# Nanobody edits against an AMP-binding protein from Mangrovibacter phragmitis

Target sequence, possibly a single domain of the AMP-binding protein: MRIIDSQEHDELTQIALFWTASWKYPQWIAVKDSNHEISYGEQRDWMLRIVQFLKDEGVHAGDRFAIEPPPGFGLIASILAVQFIDAAYVPLNRNAPVARNSLILNDSQPRMIINESGHSNFAGFQAKSLYQMLWYLLLRIHY

Starting nanobody (VHH): QVQLQESGGGLVQAGGSLRLSCAASGNTSSIYGMGWYRQAPGKEREFVAAIKWNGNTGYADSVKGRFTISRDNAKNTVYLQMNSLKPEDTAVYYCASDKPSYWGQGTQVTVSS

In silico complex, binder last:
């Protein structure tokens, strides 16, 4: 058995800063858009739902995830979740031509695409729906 | 459900040390972080420290350098090592998980001058 020592220093990474803020200031607004105000605590909860989904899919540190951005807290939660599991994200631009996004995907070889629909227009790559990931724990935990 | 059980509180002289423990039991497989808050009489509950299950820690400025949070994943237990204690650290200390509604009952820490 190994005791995990917490003496690793605070890192100035995005995920390390977010993690601390989510405990320190859980009621402060972290994400604000035209439809939502999401506190740091709430944003952490959304991130962790995605983390649980990814862990159950068997992903590993170092895996890459292409993220097709819808604006708002869901995109931020996806990026934070990928960072939380020590993986990397590859942004796709939904307004770019299919050929350009195909080149990005072929070059990066991500484990999956995260988007709103859960459908991939790119041969050889599977997509997972952002909304299914955000609600994953509710669907799983009620059995 | 998840149950959190704190221990290790007590009375200590200023400059002394205490180690708090929080054991989690029940359905713990989806806990990805745990932490500590404290509440002194007449004050709002404040953040002390938190740990992510794979090592990252965060601290309130008032305790940084004096307190250390750590985790034993095999036992689902977190520890708060509290050194160089000050009377201002007197409070009820609460363990919390990253899930809403999972709080311990609290353990009293009293630091006498």
């Amino acid at each position: 058995m190994r005791i995990i020592d917490s003496q690793e220093h605070d890192e100035l990474t995005q995920i390390a800063l977010f993690w601390t803020a989510s405990w320190k200031y859980p009621q402060w607004i972290a994400v604000k858009d035209s439809n939502h105000e999401i506190s740091y605590g709430e944003q952490r909860d959304w991130m962790l739902r995605i983390v649980q989904f990814l862990k159950d899919e068997g992903v590993h540190a170092g895996d890459r995830f292409a993220i097709e951005p819808p604006p708002g807290f869901g995109l931020i939660a996806s990026i934070l979740a990928v960072q939380f599991i020590d993986a990397a994200y590859v942004p796709l631009n939904r307004n770019a031509p299919v050929a350009r996004n195909s080149l990005i995907l072929n070059d990066s070889q991500p484990r999956m695409i995260i988007n709103e629909s859960g459908h991939s227009n790119f041969a050889g790559f599977q997509a997972k729906s952002l909304y299914q990931m955000l609600w994953y724990l509710l669907l799983r935990i009620h059995y | 459900q998840v149950q959190l059980q704190e221990s290790g509180g007590g009375l200590v002289q200023a400059g002394g040390s205490l180690r708090l423990s929080c054991a989690a039991s029940g359905n713990t497989s989806s806990i990805y972080g745990m932490g500590w808050y404290r509440q002194a009489p007449g004050k709002e509950r404040e953040f002390v420290a938190a740990i992510k299950w794979n090592g990252n820690t965060g601290y309130a400025d008032s305790v940084k350098g004096r307190f250390t949070i750590s985790r034993d994943n095999a036992k689902n237990t977190v520890y708060l090592q509290m050194n160089s204690l000050k009377p201002e650290d007197t409070a009820v200390y609460y363990c919390a998980s990253d899930k809403p509604s999972y709080w311990g009952q609290g353990t009293q820490v009293t630091v006498s001058s």

The site on the target is mostly helical. It combines aromatic and aliphatic side chains (W19, W23, L48, V51, F84) with polar and charged ones (K24, R44, D45, R49, Q52, K55). All structures and outcomes here are computational predictions, and none has been checked by experiment. Each candidate is built on the current lead, initially the starting nanobody, and compared with it.

## 1. A96V

A96V, in CDR3, is predicted to be neutral. Alanine only grazes target W23, whereas valine rests against it. Binder K99 also settles onto target L48, but binder N54 loses its hydrogen bond to target D86, so gains and losses may cancel. The starting nanobody remains the current lead.

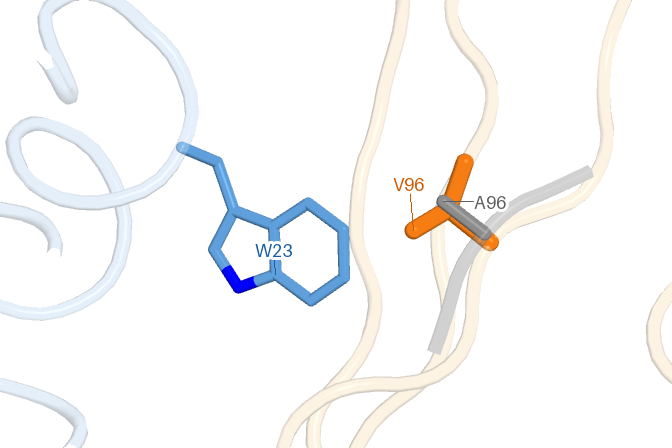
A96V beside target W23, with the old side chain in gray, the new one in orange and the target in blue. Throughout, dashed lines are the polar contacts of just the one model drawn; some don't hold up in repeat predictions, and the text doesn't count them.

## 2. G35V

The predicted effect of G35V, in CDR1, is strongly negative. Glycine lies at the edge of target W23, and with valine the nanobody cannot be placed reliably. A branched side chain probably crowds the tryptophan or nearby binder residues.

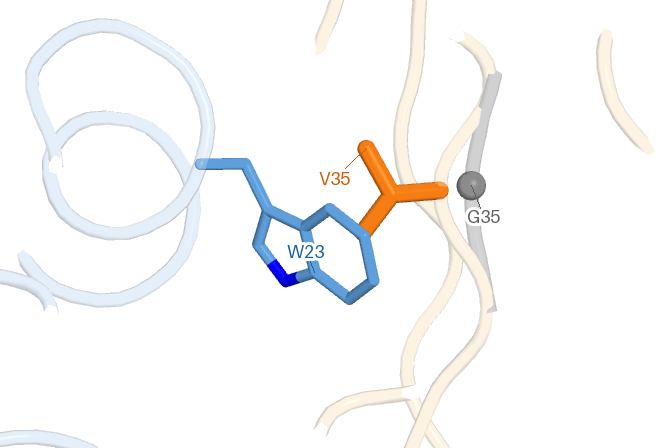
G35V laid onto the lead's pose, next to target W23.

## 3. Y32V

Y32V, also in CDR1, underperforms badly in silico. The tyrosine lies across target L48, V51, Q52 and F84 and hydrogen-bonds to Q52. The variant has no dependable pose, plausibly because valine offers neither the ring's reach nor its hydroxyl.

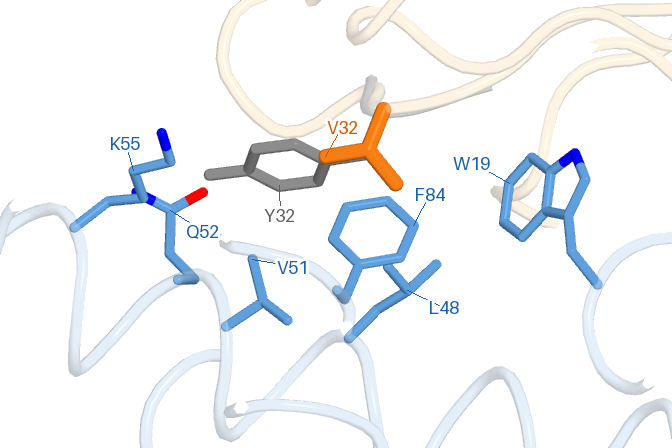
Y32V superimposed on the lead's pose, among target W19, L48, V51, Q52, K55 and F84.

## 4. T57D

T57D, in CDR2, makes no appreciable predicted difference. Threonine brushes target D10 and T20, and aspartate brushes only T20. Binder F47 gains packing on target T20, while binder Y32 loses it on target Q52. Position 57 appears peripheral enough to tolerate a charge, but the edit is not kept.

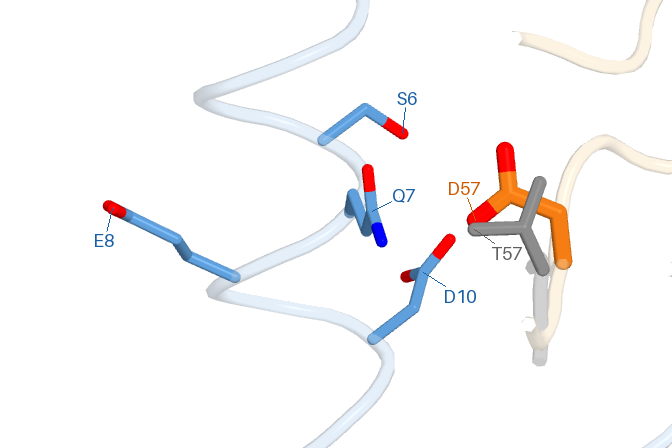
T57D with target S6, Q7, E8 and D10.

## 5. G58K

G58K, in CDR2, is predicted to be highly deleterious. Glycine makes marginal contact with target T20, and lysine leaves the complex without a credible arrangement. A long, charged chain may be hard to accommodate so close to this helix.

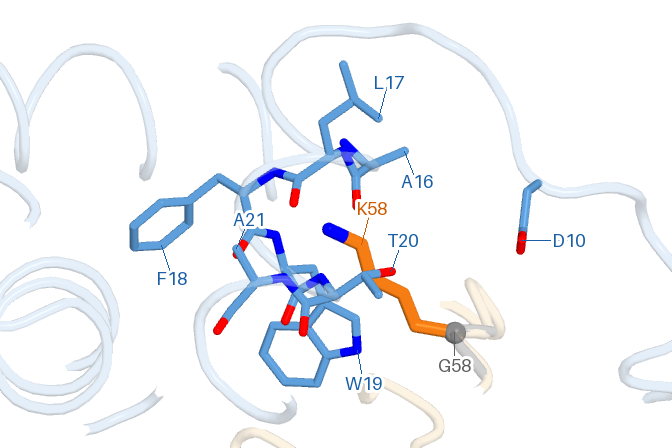
G58K placed on the lead's pose, near target D10 and the stretch from A16 to A21.

## 6. G35D/K52N/D98E

G35D/K52N/D98E alters every CDR and has a large negative predicted effect. In the current lead, G35 skims target W23, K52 lies against target W19 and F84, and D98 meets target L48. The candidate yields no reliable pose. Crowding at position 35 would fit candidate 2, but the edits cannot be separated here.

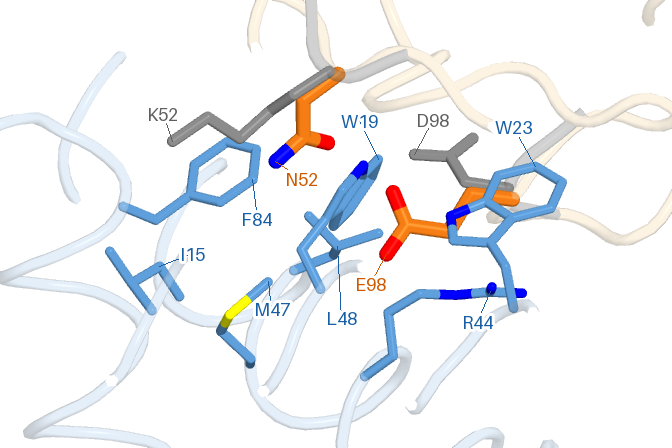
K52N and D98E overlaid on the lead's pose, with target residues including W19, W23, R44, L48 and F84.

## 7. K99Y

K99Y, in CDR3, outperforms the current lead in silico by a wide margin. Lysine hardly reaches target L48, while tyrosine packs against target D45, L48, R49 and L137 and hydrogen-bonds to R49. The ring likely suits the leucines and the carbon portions of the charged side chains, and removing a positive charge near the arginine may help too.

Elsewhere, binder S30 gains a hydrogen bond to target Q52 and binder D98 packs against target R44, while binder N54 loses its bond to target D86. This candidate becomes the current lead.

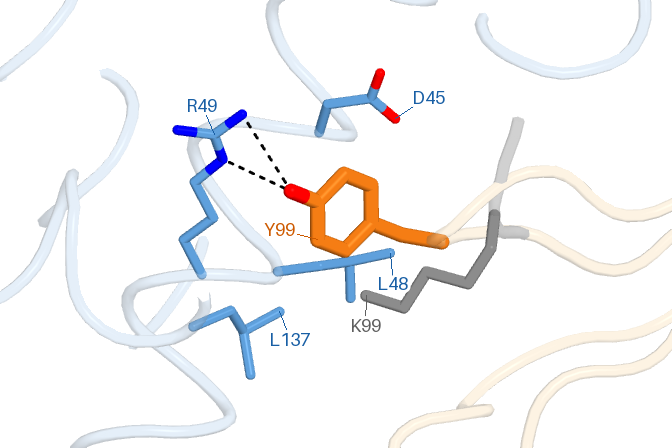
K99Y with target D45, L48, R49 and L137.

## 8. G33A/W53F/Y99S

For G33A/W53F/Y99S, the predicted effect is sharply negative. In the current lead, G33 in CDR1 sits just beside target W19 and W23, and W53 in CDR2 leans on target F84. Serine at 99 removes the ring that spans target D45, L48, R49 and L137. That loss could explain why no trustworthy pose emerges, though either other edit may contribute.

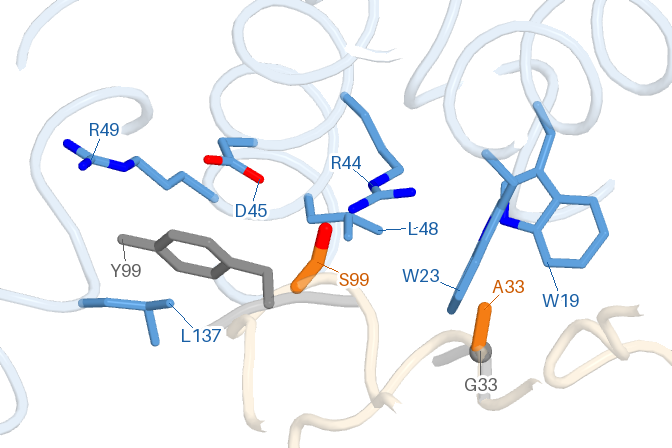
Y99S and G33A laid onto the lead's pose, with target W19, W23, R44, D45, L48, R49 and L137.

## 9. Y32G

Y32G is predicted to be deleterious. Tyrosine here covers target L48, V51, K55 and F84 and hydrogen-bonds to Q52, whereas glycine only skirts W19, L48 and F84. Binder S30 also loses its bond to target Q52, although binder N54 regains its bond to target D86. Lost ring packing is the likely cost. The contacts do not explain why valine was more damaging in the starting nanobody.

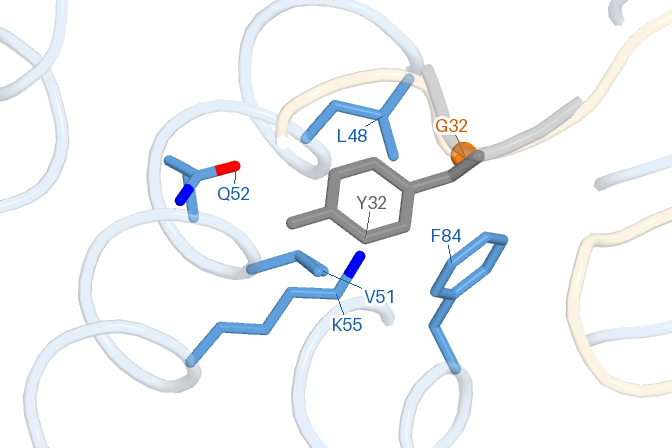
Y32G with target L48, V51, Q52, K55 and F84.

## 10. A50G

A50G, in CDR2, falls far below the current lead in silico. Alanine nestles against target W19 and W23, and without its methyl group no convincing pose is found. The methyl may fill a small gap by the tryptophans, and glycine may also loosen the binder's strand.

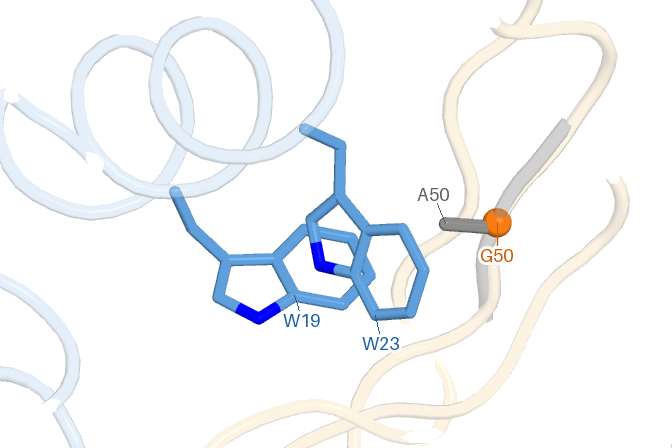
A50G superimposed on the lead's pose, beside target W19 and W23.

## 11. N56P/A96V/P100L

The predicted effect of N56P/A96V/P100L is positive. In CDR2, proline gives up the asparagine's hydrogen bond to target D10 and makes no lasting contact. In CDR3, V96 presses on target W23, and the backbone of L100 hydrogen-bonds to target D45, where proline had no stable contact. Binder D98 adds packing on target W23, and binder S101 bonds to target R44.

Replacing P100 frees a backbone NH, which may permit the bond to D45. Still, no single edit can be credited, and A96V alone was neutral. All three carry forward in the new lead.

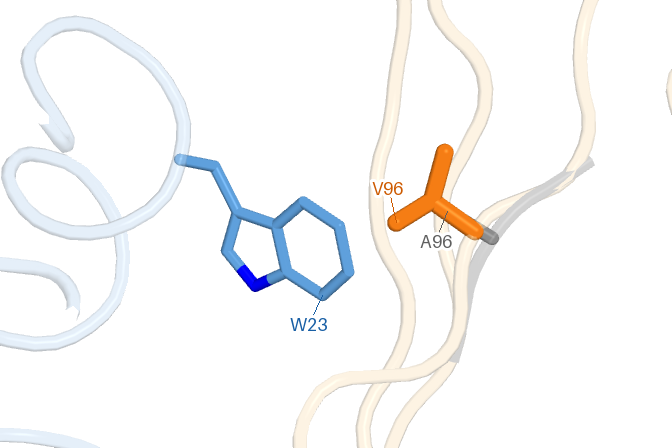
The A96V edit of this candidate, next to target W23.

## 12. Y59L

Y59L, in CDR2, performs on a par with the current lead in silico and is not retained. Tyrosine has only a glancing contact with target K24, and leucine has no persistent one, so there seems to be little at stake.

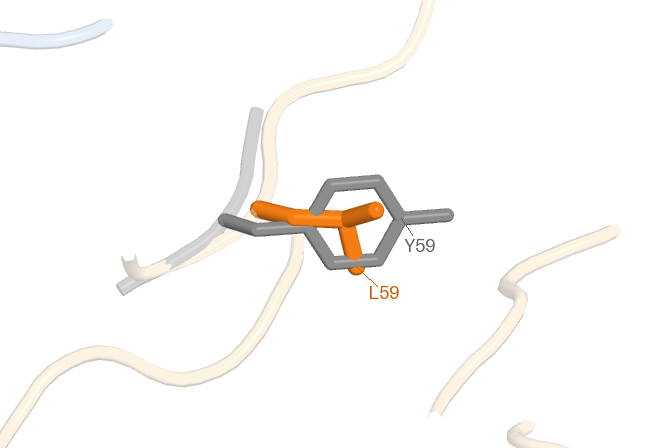
Y59L, with no target residue near enough to draw.

## 13. L100G

L100G is predicted to be neutral. The backbone hydrogen bond to target D45 fades to a light touch and binder S101 loses its bond to target R44, while binder W53 gains packing on target K55. Neither the leucine side chain nor those bonds appear essential. The current lead keeps L100.

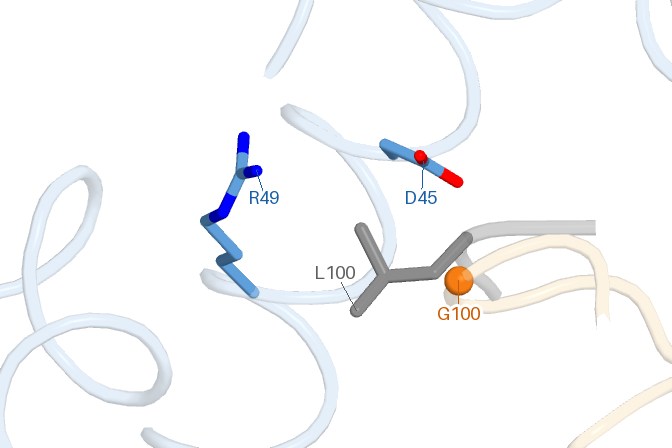
L100G with target D45 and R49.

## 14. G35P

G35P underperforms in silico. Proline packs against target W23, which glycine only grazed, but the nanobody shifts. New hydrogen bonds link the backbones of binder S29 and I51 to target K55 and W19, respectively, and binder K52 to the backbone of target F84. Meanwhile, binder V96 loses its packing on target W23, and binder D98 its packing and backbone bond with target R44. Added bulk at 35 seems to displace useful CDR3 contacts.

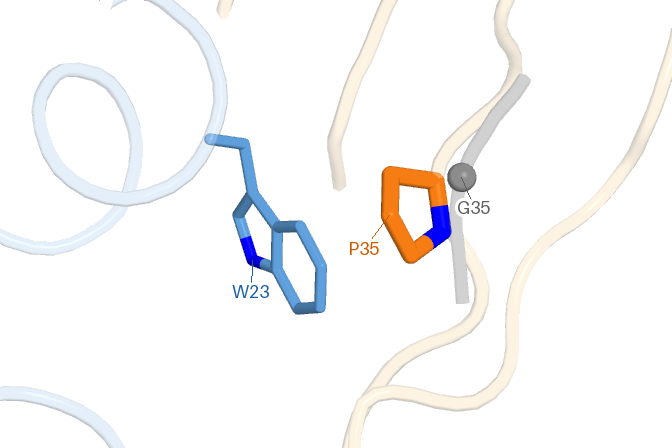
G35P beside target W23.

## 15. G58P

G58P is predicted to be beneficial. Glycine has no steady contact in the current lead, whereas proline sits against target W19 and T20. Binder P56 now meets target A16 and binder K52 bonds to the backbone of target F84, although binder W53 stops packing on F84. A compact nonpolar ring apparently fits where lysine did not, and may also stiffen CDR2. The edit joins the current lead.

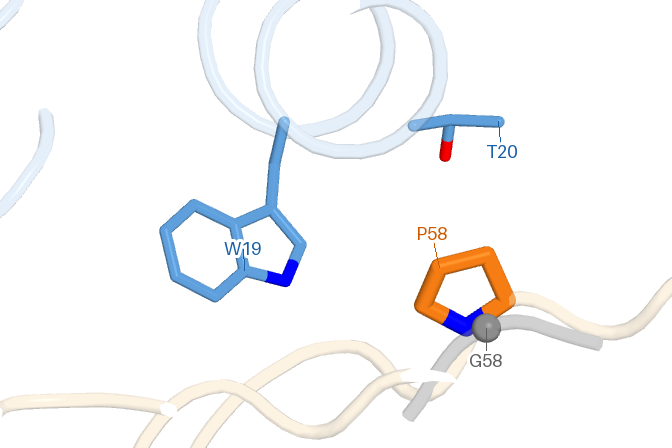
G58P with target W19 and T20.

## 16. S97D/D98Q/L100H

The CDR3 edits S97D/D98Q/L100H have a strongly negative predicted effect. Position 97 stays marginal to target W23 and loses its slight contact with R44. Q98 keeps the backbone bond to target R44 and packing on L48, but drops the aspartate's packing on W19, W23 and R44. H100 lies against target W23 instead of bonding to D45.

Binder Y99 also loses target L137, and binder S101 its bond to target R44. Packing of binder P56 on target W19 and a salt bridge from binder D61 to target K24 evidently do not compensate. The loop as a whole probably fits less well.

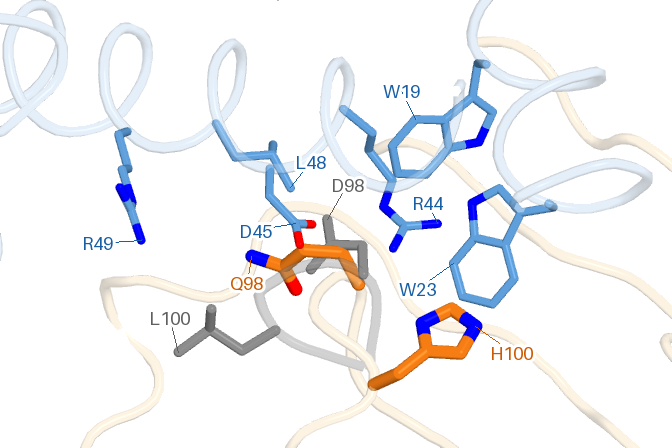
D98Q and L100H with target W19, W23, R44, D45, L48 and R49.

## 17. Y32T/I51R/Y59H

Y32T/I51R/Y59H underperforms the current lead in silico. Threonine retains packing on target F84 but loses L48, V51, Q52 and K55, along with the hydrogen bond to Q52. In CDR2, positions 51 and 59 still only brush target W19 and K24, respectively. Y32T is the likeliest cause, in line with candidates 3 and 9, though it is not isolated.

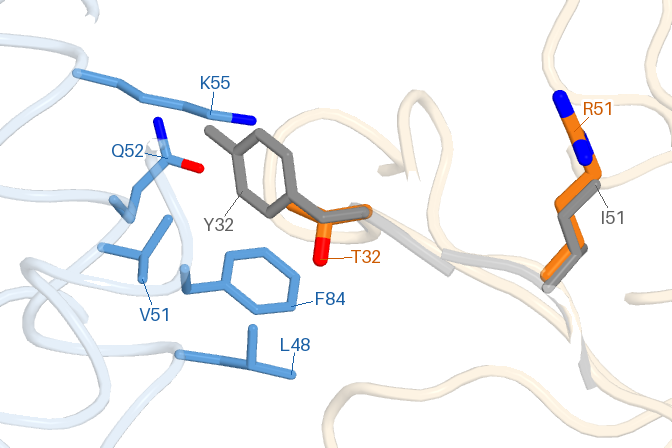
Y32T and I51R with target L48, V51, Q52, K55 and F84.

## Final design

Candidate 15 is the best overall. It carries N56P/G58P/A96V/K99Y/P100L, far outperforms the starting nanobody in silico, and has a confidently predicted interface.

Final sequence: QVQLQESGGGLVQAGGSLRLSCAASGNTSSIYGMGWYRQAPGKEREFVAAIKWNGPTPYADSVKGRFTISRDNAKNTVYLQMNSLKPEDTAVYYCVSDYLSYWGQGTQVTVSS

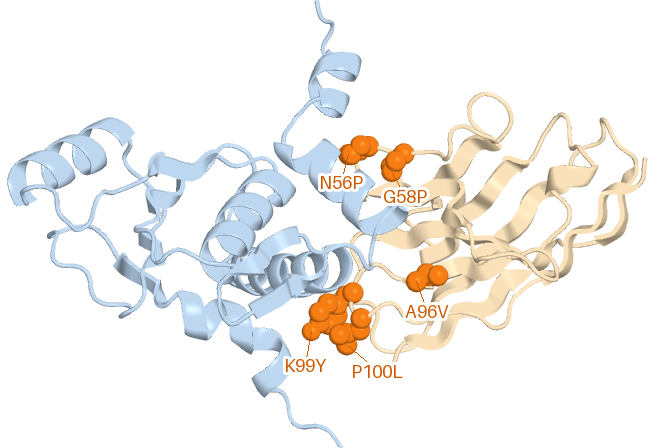
The final complex, with the target in pale blue, the binder in pale orange and side chains that differ from the start as orange spheres.

## What this target wants from a binder

The predictions favor tyrosines at binder positions 32 and 99. Both lie against target L48 and combine broad packing with a hydrogen bond, Y32 to target Q52 and Y99 to target R49.

Around target W19, T20 and W23, they favor closely sized binder residues: glycine at 35, alanine at 50 and proline at 58. Framework aromatics Y37 and F47 pack against target W23, as does binder V96. Binder K52 spans target W19 and F84, while binder D98 reaches both tryptophans, R44 and L48, though neither position is edited alone.

Changes to avoid are removing either key tyrosine, adding bulk at 35, deleting the methyl at 50 and placing lysine at 58. Positions 57, 59 and 100 tolerate the single edits tried and look like the safest places to vary.